# Side-chain chemistry at a loop-rich site on alkylmercury lyase

A surface built mostly from loops confronts a binder with exposed backbone amides and carbonyls interspersed among nonpolar side chains. Covering the nonpolar groups is favorable, but polar groups stripped of water need new partners. A helical minibinder of 91 residues faced this problem on alkylmercury lyase from Actinomycetes. All structures and binding effects described here came from computation, not measurement.

Target sequence: MLIEVLYVAGCPNHDRFLDHLRRLLDADGVSEPVLLRRIDDDLTAQTTRFLGSPTLRINGRDVDPTAERATSYGLQCRLYQTAGALQGSPADHDILTALRAAATEAGPAE

Starting binder: SEEERERSLLAALKEYFREQRAHLETLAERATEEEALEAGRSQLRMAREVLERMGVSPGSIERIDRALREFMGEILEEVIRENREKRAARQ

Here is the predicted structure of the unmutated complex.
């Protein structure tokens, strides 16, 4: 599976998120590397449909199920909502669901 | 209460916007001031979309949005002023 973290320099959330993500990957037995992609300008943010830092994509899909409805692309720190609270990173449930779905996809393809 | 939820959400969003100051400074310096302004506008749109998905009442959304526009405006004014001062000092 392909694991990508898209981020903007200067947003504080992606460093904490990377540490947390690596712990989730280890706990779930995922050994694939995390690829870091810095978004440097608004044109790139628009063309890649980047909703803000950090964005986690697994096999090219955003782990947040609400991302398809979001249209505010930009060079920004991303705001997530989980269980009525605001946070700066994807929810664990969404991350784990996406990881496990990707593991199933890789199995059948082989 | 609705009033307590509104105050709590506004406080959380202001803190989140405050944390973005360094990013806005980087945009103004390394890209353009126009890109920093657009990032602020995009952040306000994102916050409104999130509040709508949370089911926050239209009245609360309007009050929060008004306060956030004012707060983000203050941040951006400072960022742009400081960036222009930095450019003048380098010349």
């Amino acid at each position: 599976m392909l694991i990508e973290v898209l981020y903007v320099a200067g947003c504080p959330n992606h460093d904490r998120f990377l540490d947390h993500l690596r712990r989730l990957l280890d706990a779930d037995g995922v050994s694939e590397p995390v690829l870091l992609r810095r978004i440097d300008d608004d044109l790139t943010a628009q063309t890649t449909r980047f909703l803000g830092s950090p964005t986690l994509r697994i096999n090219g899909r955003d782990v947040d199920p609400t991302a398809e409805r979001a249209t505010s692309y930009g060079l920004q720190c991303r705001l997530y909502q989980t269980a009525g609270a605001l946070q700066g990173s994807p929810a664990d449930h969404d991350i784990l669901t996406a990881l496990r779905a990707a593991a199933t996809e890789a199995g059948p393809a082989e | 209460s609705e009033e307590e939820r509104e105050r709590s959400l506004l406080a959380a969003l202001k803190e989140y916007f405050r944390e973005q100051r360094a990013h806005l400074e980087t945009l103004a310096e390394r890209a353009t001031e126009e890109e920093a302004l657009e990032a602020g506008r995009s952040q306000l749109r994102m916050a409104r979309e999130v509040l709508e998905r949370m089911g926050v009442s239209p009245g609360s959304i309007e009050r929060i949005d008004r306060a956030l526009r004012e707060f983000m405006g203050e941040i951006l004014e400072e960022v742009i002023r400081e960036n222009r001062e930095k450019r003048a000092a380098r010349q």

Binder helix 1 ran from target Leu86 past Cys77 to Val8, while helix 2 lay along target Thr71 to Gln81. Each variant was made from, and compared with, the template, meaning the best design up to that point. Swaps always refer to binder residues.

## The acidic rim and the leucine patch

With p.Glu35Gln, modelled binding held about steady. Binder Glu35, in helix 2, had only grazed target Asp41 and Asp42, and glutamine made no lasting contact. Removing so peripheral a charge apparently mattered little, and the template was kept.

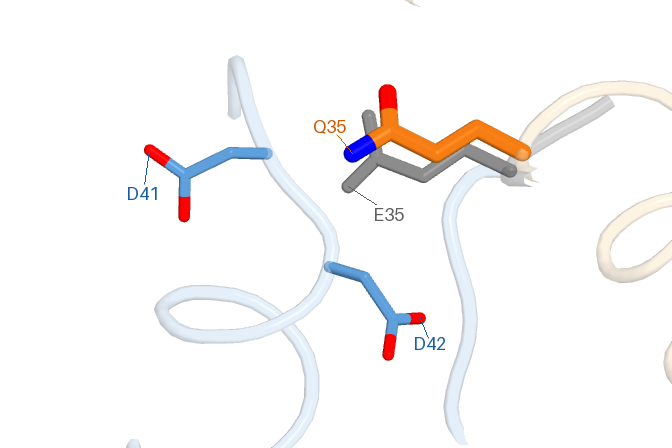
The p.Glu35Gln swap near target Asp41 and Asp42, with the old side chain gray, the new one orange and target residues blue. In every panel, a dashed line is a polar contact in that particular model; the discussion ignores those that don't recur across predictions.

For predicted binding, p.Ser42Arg + p.Met54Tyr was detrimental. In helix 2, Ser42 had hydrogen-bonded to target Gln76 and the Tyr73 backbone. Arginine instead formed a salt bridge with target Asp42, bonded to the Leu75 backbone and lay against Gly74 and Gln76. Binder Tyr54 kept methionine's contacts with target Gln81 and Gly84 but lost Leu86, and helix 1 also shed some packing. Either swap could have been responsible, and neither was retained.

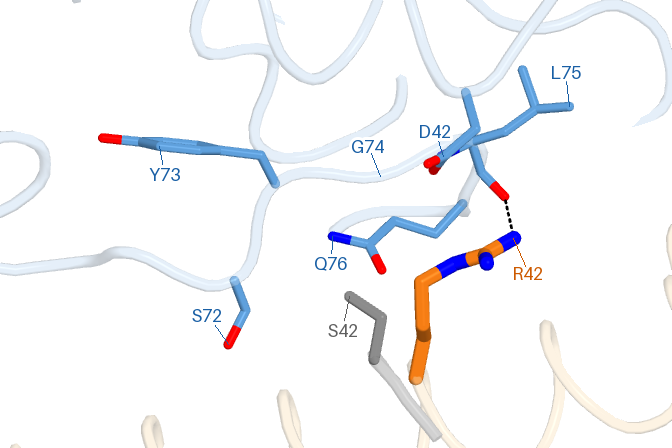
The p.Ser42Arg swap with target Asp42 and Ser72 to Gln76.

The p.Leu13Tyr variant was expected to lose much of the template's affinity. Leu13, in helix 1, had nestled against target Leu79 and Leu86, whereas the variant could not be placed reliably. A larger ring bearing a hydroxyl probably suited this aliphatic patch poorly.

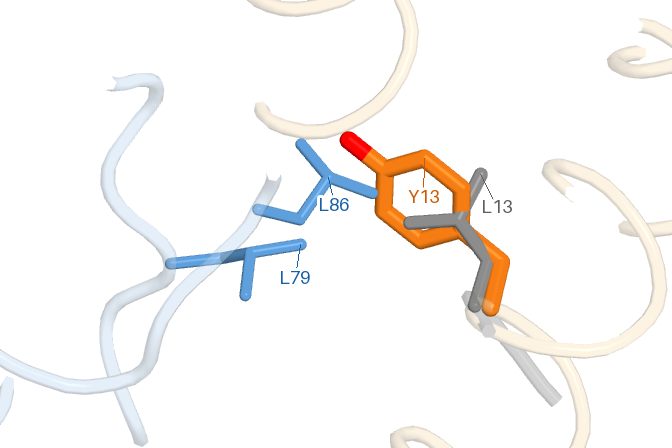
The p.Leu13Tyr swap beside target Leu79 and Leu86.

The p.Met54His variant lost predicted affinity. Binder Met54 had spanned target Gln81, Gly84 and Leu86, but with histidine no dependable binding geometry emerged. A flexible, nonpolar chain may have followed this surface better than a polar ring could.

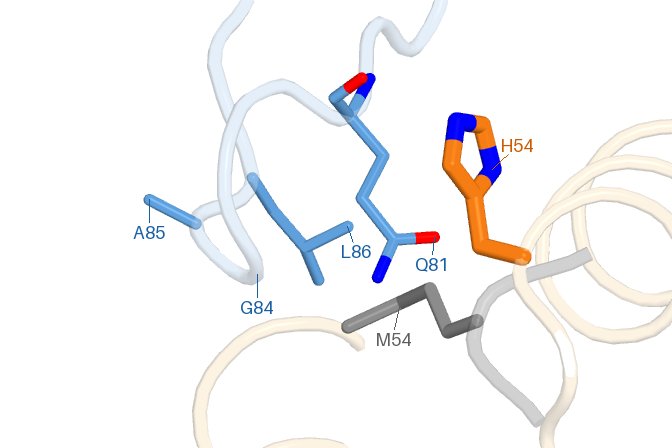
The p.Met54His swap with target Gln81, Gly84 and Leu86.

## Helix 2 along the central loop

When p.Glu49Asp was tried, computed binding dropped. Binder Glu49 had hydrogen-bonded to target Thr71 and Ser72, which aspartate merely brushed. Other contacts lapsed too, including the bond from binder Ser42 to the target Tyr73 backbone. Since aspartate has the same charge but is one methylene shorter, reach was the likely problem.

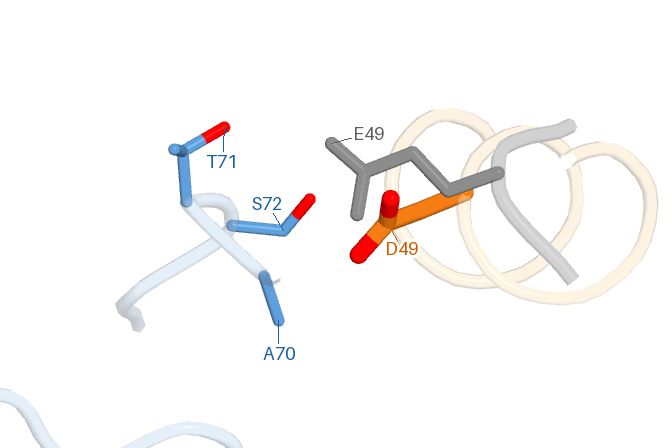
The p.Glu49Asp swap facing target Ala70, Thr71 and Ser72.

In terms of modelled binding, p.Glu19Phe + p.Met46Arg was severely detrimental. Glu19, in helix 1, had only skimmed target Pro12, while Met46, in helix 2, had rested on target Arg78 and Leu79. The variant yielded no trustworthy complex. Burying a positive charge near target Arg78 was a plausible cause, although the phenylalanine could not be excluded.

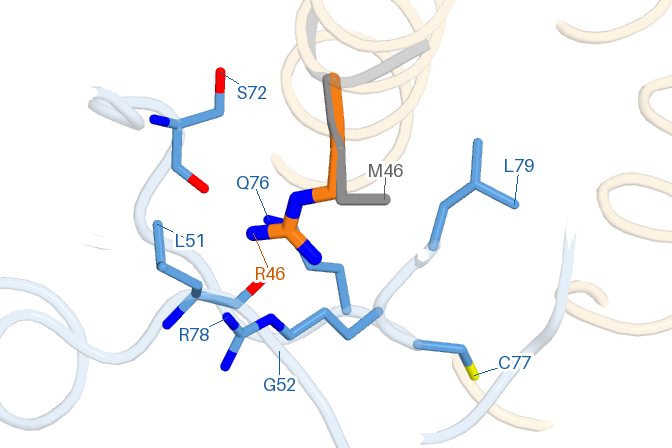
The p.Met46Arg swap, with the variant overlaid on the earlier design's pose, among target Leu51, Ser72 and Gln76 to Leu79.

The p.Gln43Val variant was predicted to keep roughly the template's affinity. Binder Gln43 had made glancing contact with target Gln76 and Cys77. Valine bonded to target Gln76 through its own backbone, an interaction that needs no polar side chain. Binder Met46 gained contact with target Gln76, while binder Val50 lost target Gln81. These shifts may have balanced out, and the swap was not adopted.

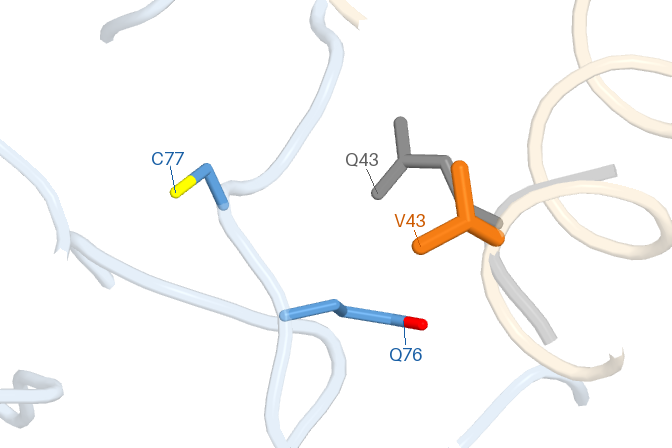
The p.Gln43Val swap beside target Gln76 and Cys77.

## Helix 1 and the target cysteines

The p.Tyr16His variant gained predicted affinity and became the template. Binder Tyr16 had hydrogen-bonded to the backbone of target Cys77 and Arg78. Histidine kept the Cys77 bond and the packing against Cys77 and Leu79, but gave up Arg78. Among other shifts, binder His23 gained a bond to the target Ala9 backbone. The smaller ring may have let the helix settle more comfortably while still satisfying the loop.

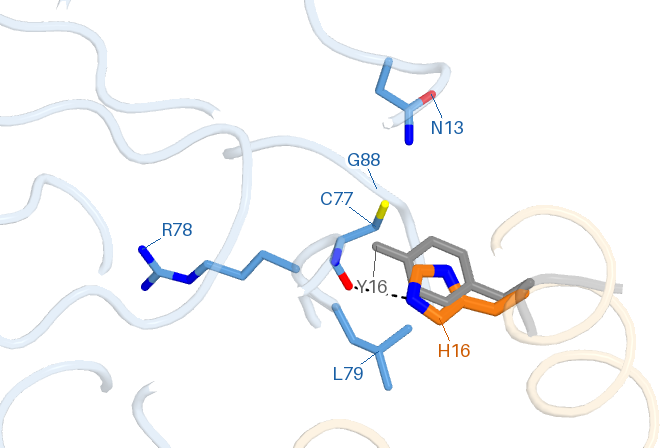
The p.Tyr16His swap with target Cys77, Arg78 and Leu79.

With p.His23Met, modelled binding rose, and the swap joined p.Tyr16His in the template. Binder His23 had sat among target Val8, Gly10, Cys11, Leu75 and Cys77, bonding to the Ala9 and Leu75 backbones. Methionine surrendered those bonds but kept most of the packing, exchanging Cys77 for Gln76. In these largely nonpolar surroundings, a pliable thioether was probably cheaper to bury than an imidazole.

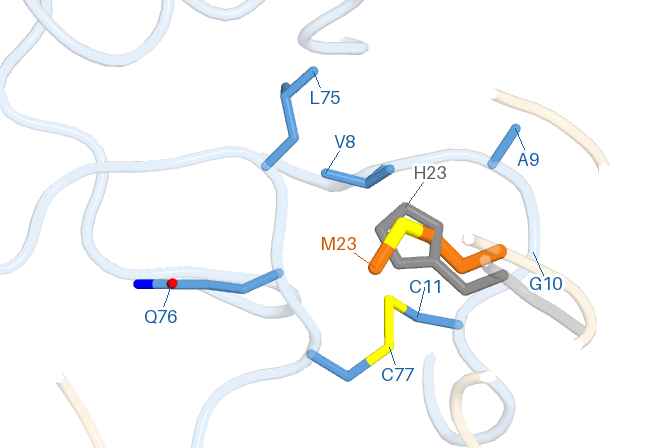
The p.His23Met swap among target Val8, Gly10, Cys11 and Leu75.

## The polar partners of helix 2

As far as computed binding went, p.Ala47Glu + p.Glu49Asp was detrimental. Binder position 47 hardly reached target Leu79 with either side chain. Binder Glu49 had engaged both backbone and side chains of target Thr71 and Ser72, whereas aspartate bonded only to Ser72. Binder Leu13 and Arg53 also lost target Leu79 and Thr66, respectively. The result echoed p.Glu49Asp alone, leaving the effect of p.Ala47Glu unresolved.

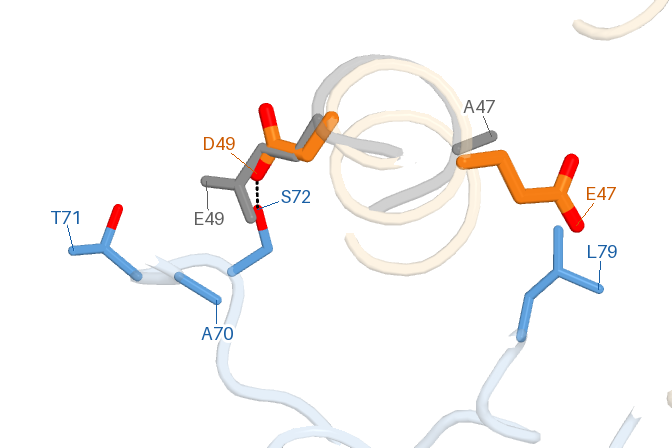
The p.Ala47Glu + p.Glu49Asp swaps with target Thr71, Ser72 and Leu79.

The p.Glu49Ile variant was expected to suffer a large loss of affinity. Isoleucine, whose side chain cannot hydrogen-bond, scarcely met target Ser72, and binder Ser42 lost its bond to the target Tyr73 backbone. Together with the aspartate variants, this suggested that position 49 needed both length and a polar tip.

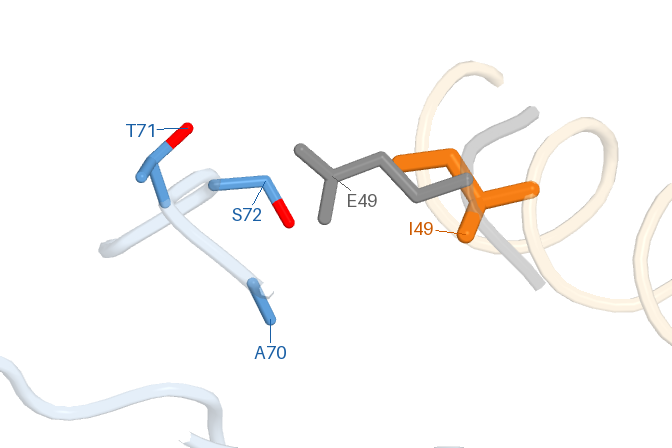
The p.Glu49Ile swap facing target Ala70, Thr71 and Ser72.

The p.Met46Gln variant gained computed affinity and was carried forward. Binder Met46 had simply leaned on target Gln76, Arg78 and Leu79. Glutamine stayed against Leu79 and added hydrogen bonds to the backbones of target Leu51, Ser72 and Leu79, and to the Ser72 hydroxyl. A neutral amide of similar length seemingly satisfied polar groups that methionine had only covered.

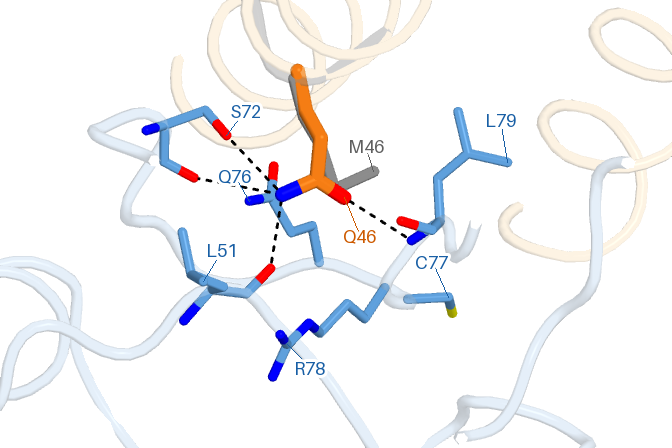
The p.Met46Gln swap among target Leu51, Ser72 and Gln76 to Leu79.

When p.Glu38Arg was tried, predicted binding stayed about level. Binder Glu38 had lain close to the like-charged target Asp42. Arginine removed that pairing and touched the aspartate, though without a salt bridge. Water may already have screened the repulsion, and the template kept its glutamate.

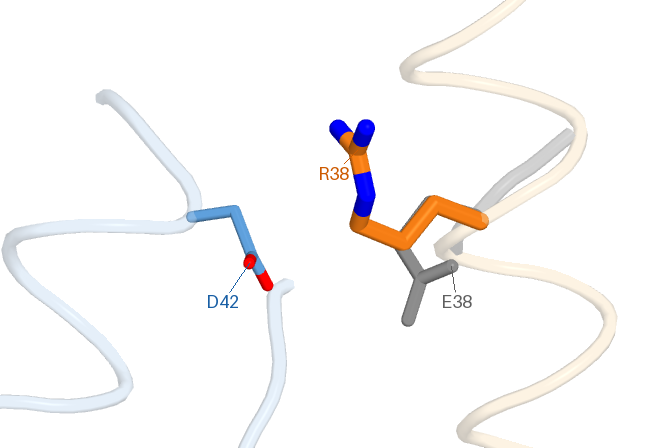
The p.Glu38Arg swap beside target Asp42.

## The helix 1 face around target Cys77

For modelled binding, p.His16Met was detrimental. Methionine contacted target Leu79 and Gln87 but lacked histidine's bond to the Cys77 backbone. Binder Gln20 also released that backbone, while binder Gln43 and Gln46 took it up, the latter leaving the target Leu51 and Ser72 backbones. This rearrangement apparently did not replace what histidine had supplied.

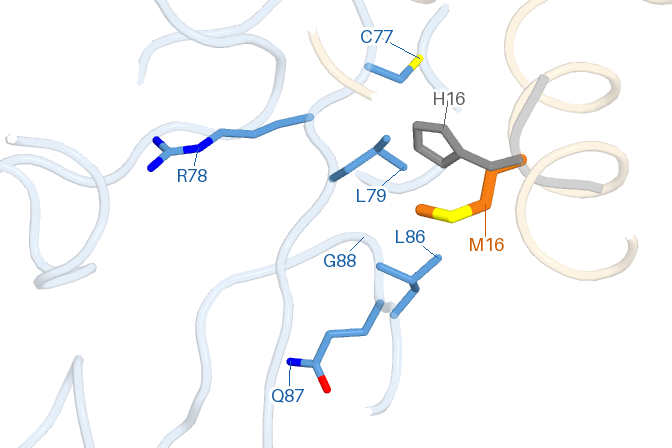
The p.His16Met swap with target Cys77, Leu79 and Gln87.

The p.His16Trp variant was predicted to lose affinity. The indole covered target Cys77, Arg78 and Leu79 without reproducing histidine's hydrogen bond, and binder Gln46 shifted from target Leu51 and Ser72 toward Gln76 and Cys77. Position 16 thus seemed to reward compactness and backbone bonding together: tyrosine had bonded but was bulkier, while methionine and tryptophan had not bonded.

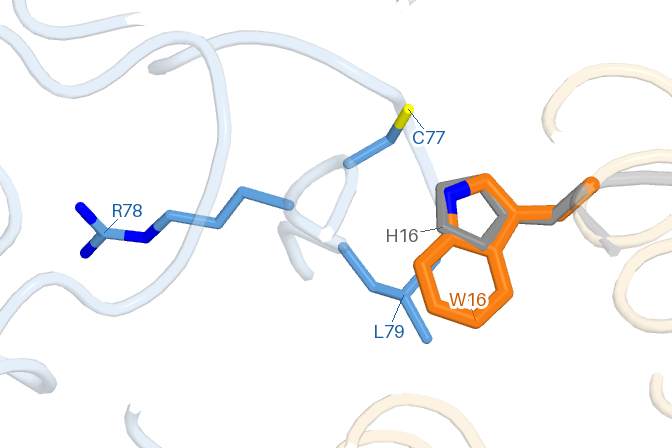
The p.His16Trp swap against target Cys77, Arg78 and Leu79.

The p.Leu13Tyr + p.Met23Phe variant lost a great deal of predicted affinity. Both rings kept their predecessors' partners, and binder Phe23 added target Cys77. However, binder Gln20 lost its bond to the target Cys77 backbone, and binder Gln46 lost those to the target Ser72 and Leu79 backbones, perhaps displaced by the added bulk. Since p.Leu13Tyr alone had been very damaging, phenylalanine could not be judged separately.

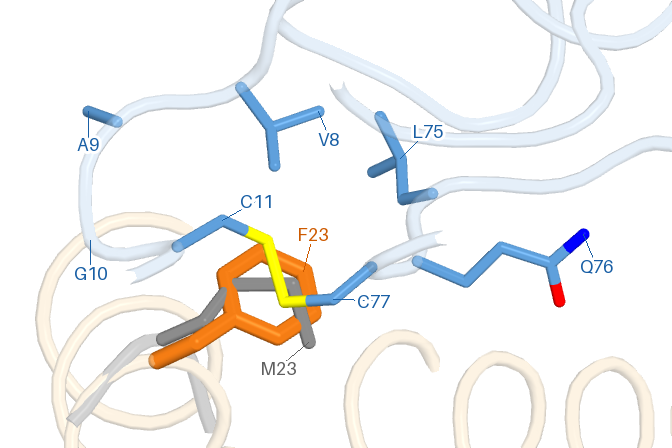
The p.Met23Phe swap among target Val8, Cys11, Leu75 and Cys77.

With p.Gln20Ala + p.Ala36Val, computed binding rose, and both swaps were kept. Binder Ala20 still touched target Cys77, though without glutamine's bond to its backbone, while position 36, in helix 2, had no persistent target contact before or after. Binder Met23 gained contact with target Cys77 and a main-chain hydrogen bond with Gly10, and binder Thr26 reached target Ala9. Binder Gln46 lost its bonds to target Leu51 and Ser72, suggesting that these were dispensable. A smaller residue 20 may have let helix 1 approach more closely, but neither swap was tested alone.

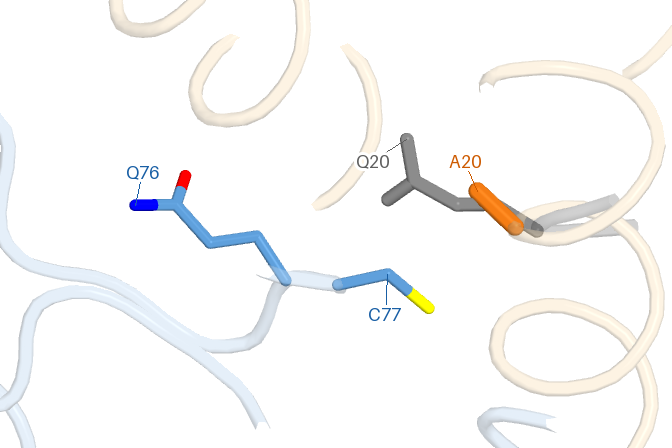
The p.Gln20Ala swap beside target Gln76 and Cys77.

## The interface as a whole

The best design combined p.Tyr16His + p.Gln20Ala + p.His23Met + p.Ala36Val + p.Met46Gln. Its predicted binding was far better than that of the starting binder, and its interface was modelled with confidence.

Final binder: SEEERERSLLAALKEHFREARAMLETLAERATEEEVLEAGRSQLRQAREVLERMGVSPGSIERIDRALREFMGEILEEVIRENREKRAARQ

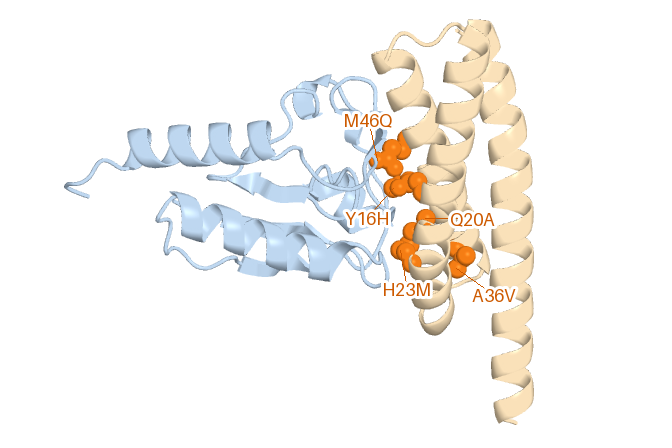
The whole final complex, with the target pale blue, the binder pale orange and side chains that differ from the start as orange spheres.

At the ends of the interface, the predictions favored nonpolar side chains without rings: binder Leu13 and Met54 around target Leu86, and binder Met23 among target Val8, Cys11 and Leu75. Between them, they favored polar groups able to reach the target's loop backbone. These were a compact His16 at target Cys77, a neutral Gln46 at target Cys77 and Leu79, and a full-length Glu49 at target Thr71 and Ser72. Small residues at binder positions 20 and 42 also featured, although the evidence for each came only from paired swaps.

The predictions disfavored tyrosine at binder position 13, histidine at 54, a shorter or nonpolar residue at 49, and greater bulk or loss of the hydrogen bond at 16. Arginine at 46 was suspect but never isolated. Changing the charge at binder positions 35 and 38 made little difference, so the modelled preference was chiefly for close fit and backbone hydrogen bonding, with little reward for matching charges at the rim.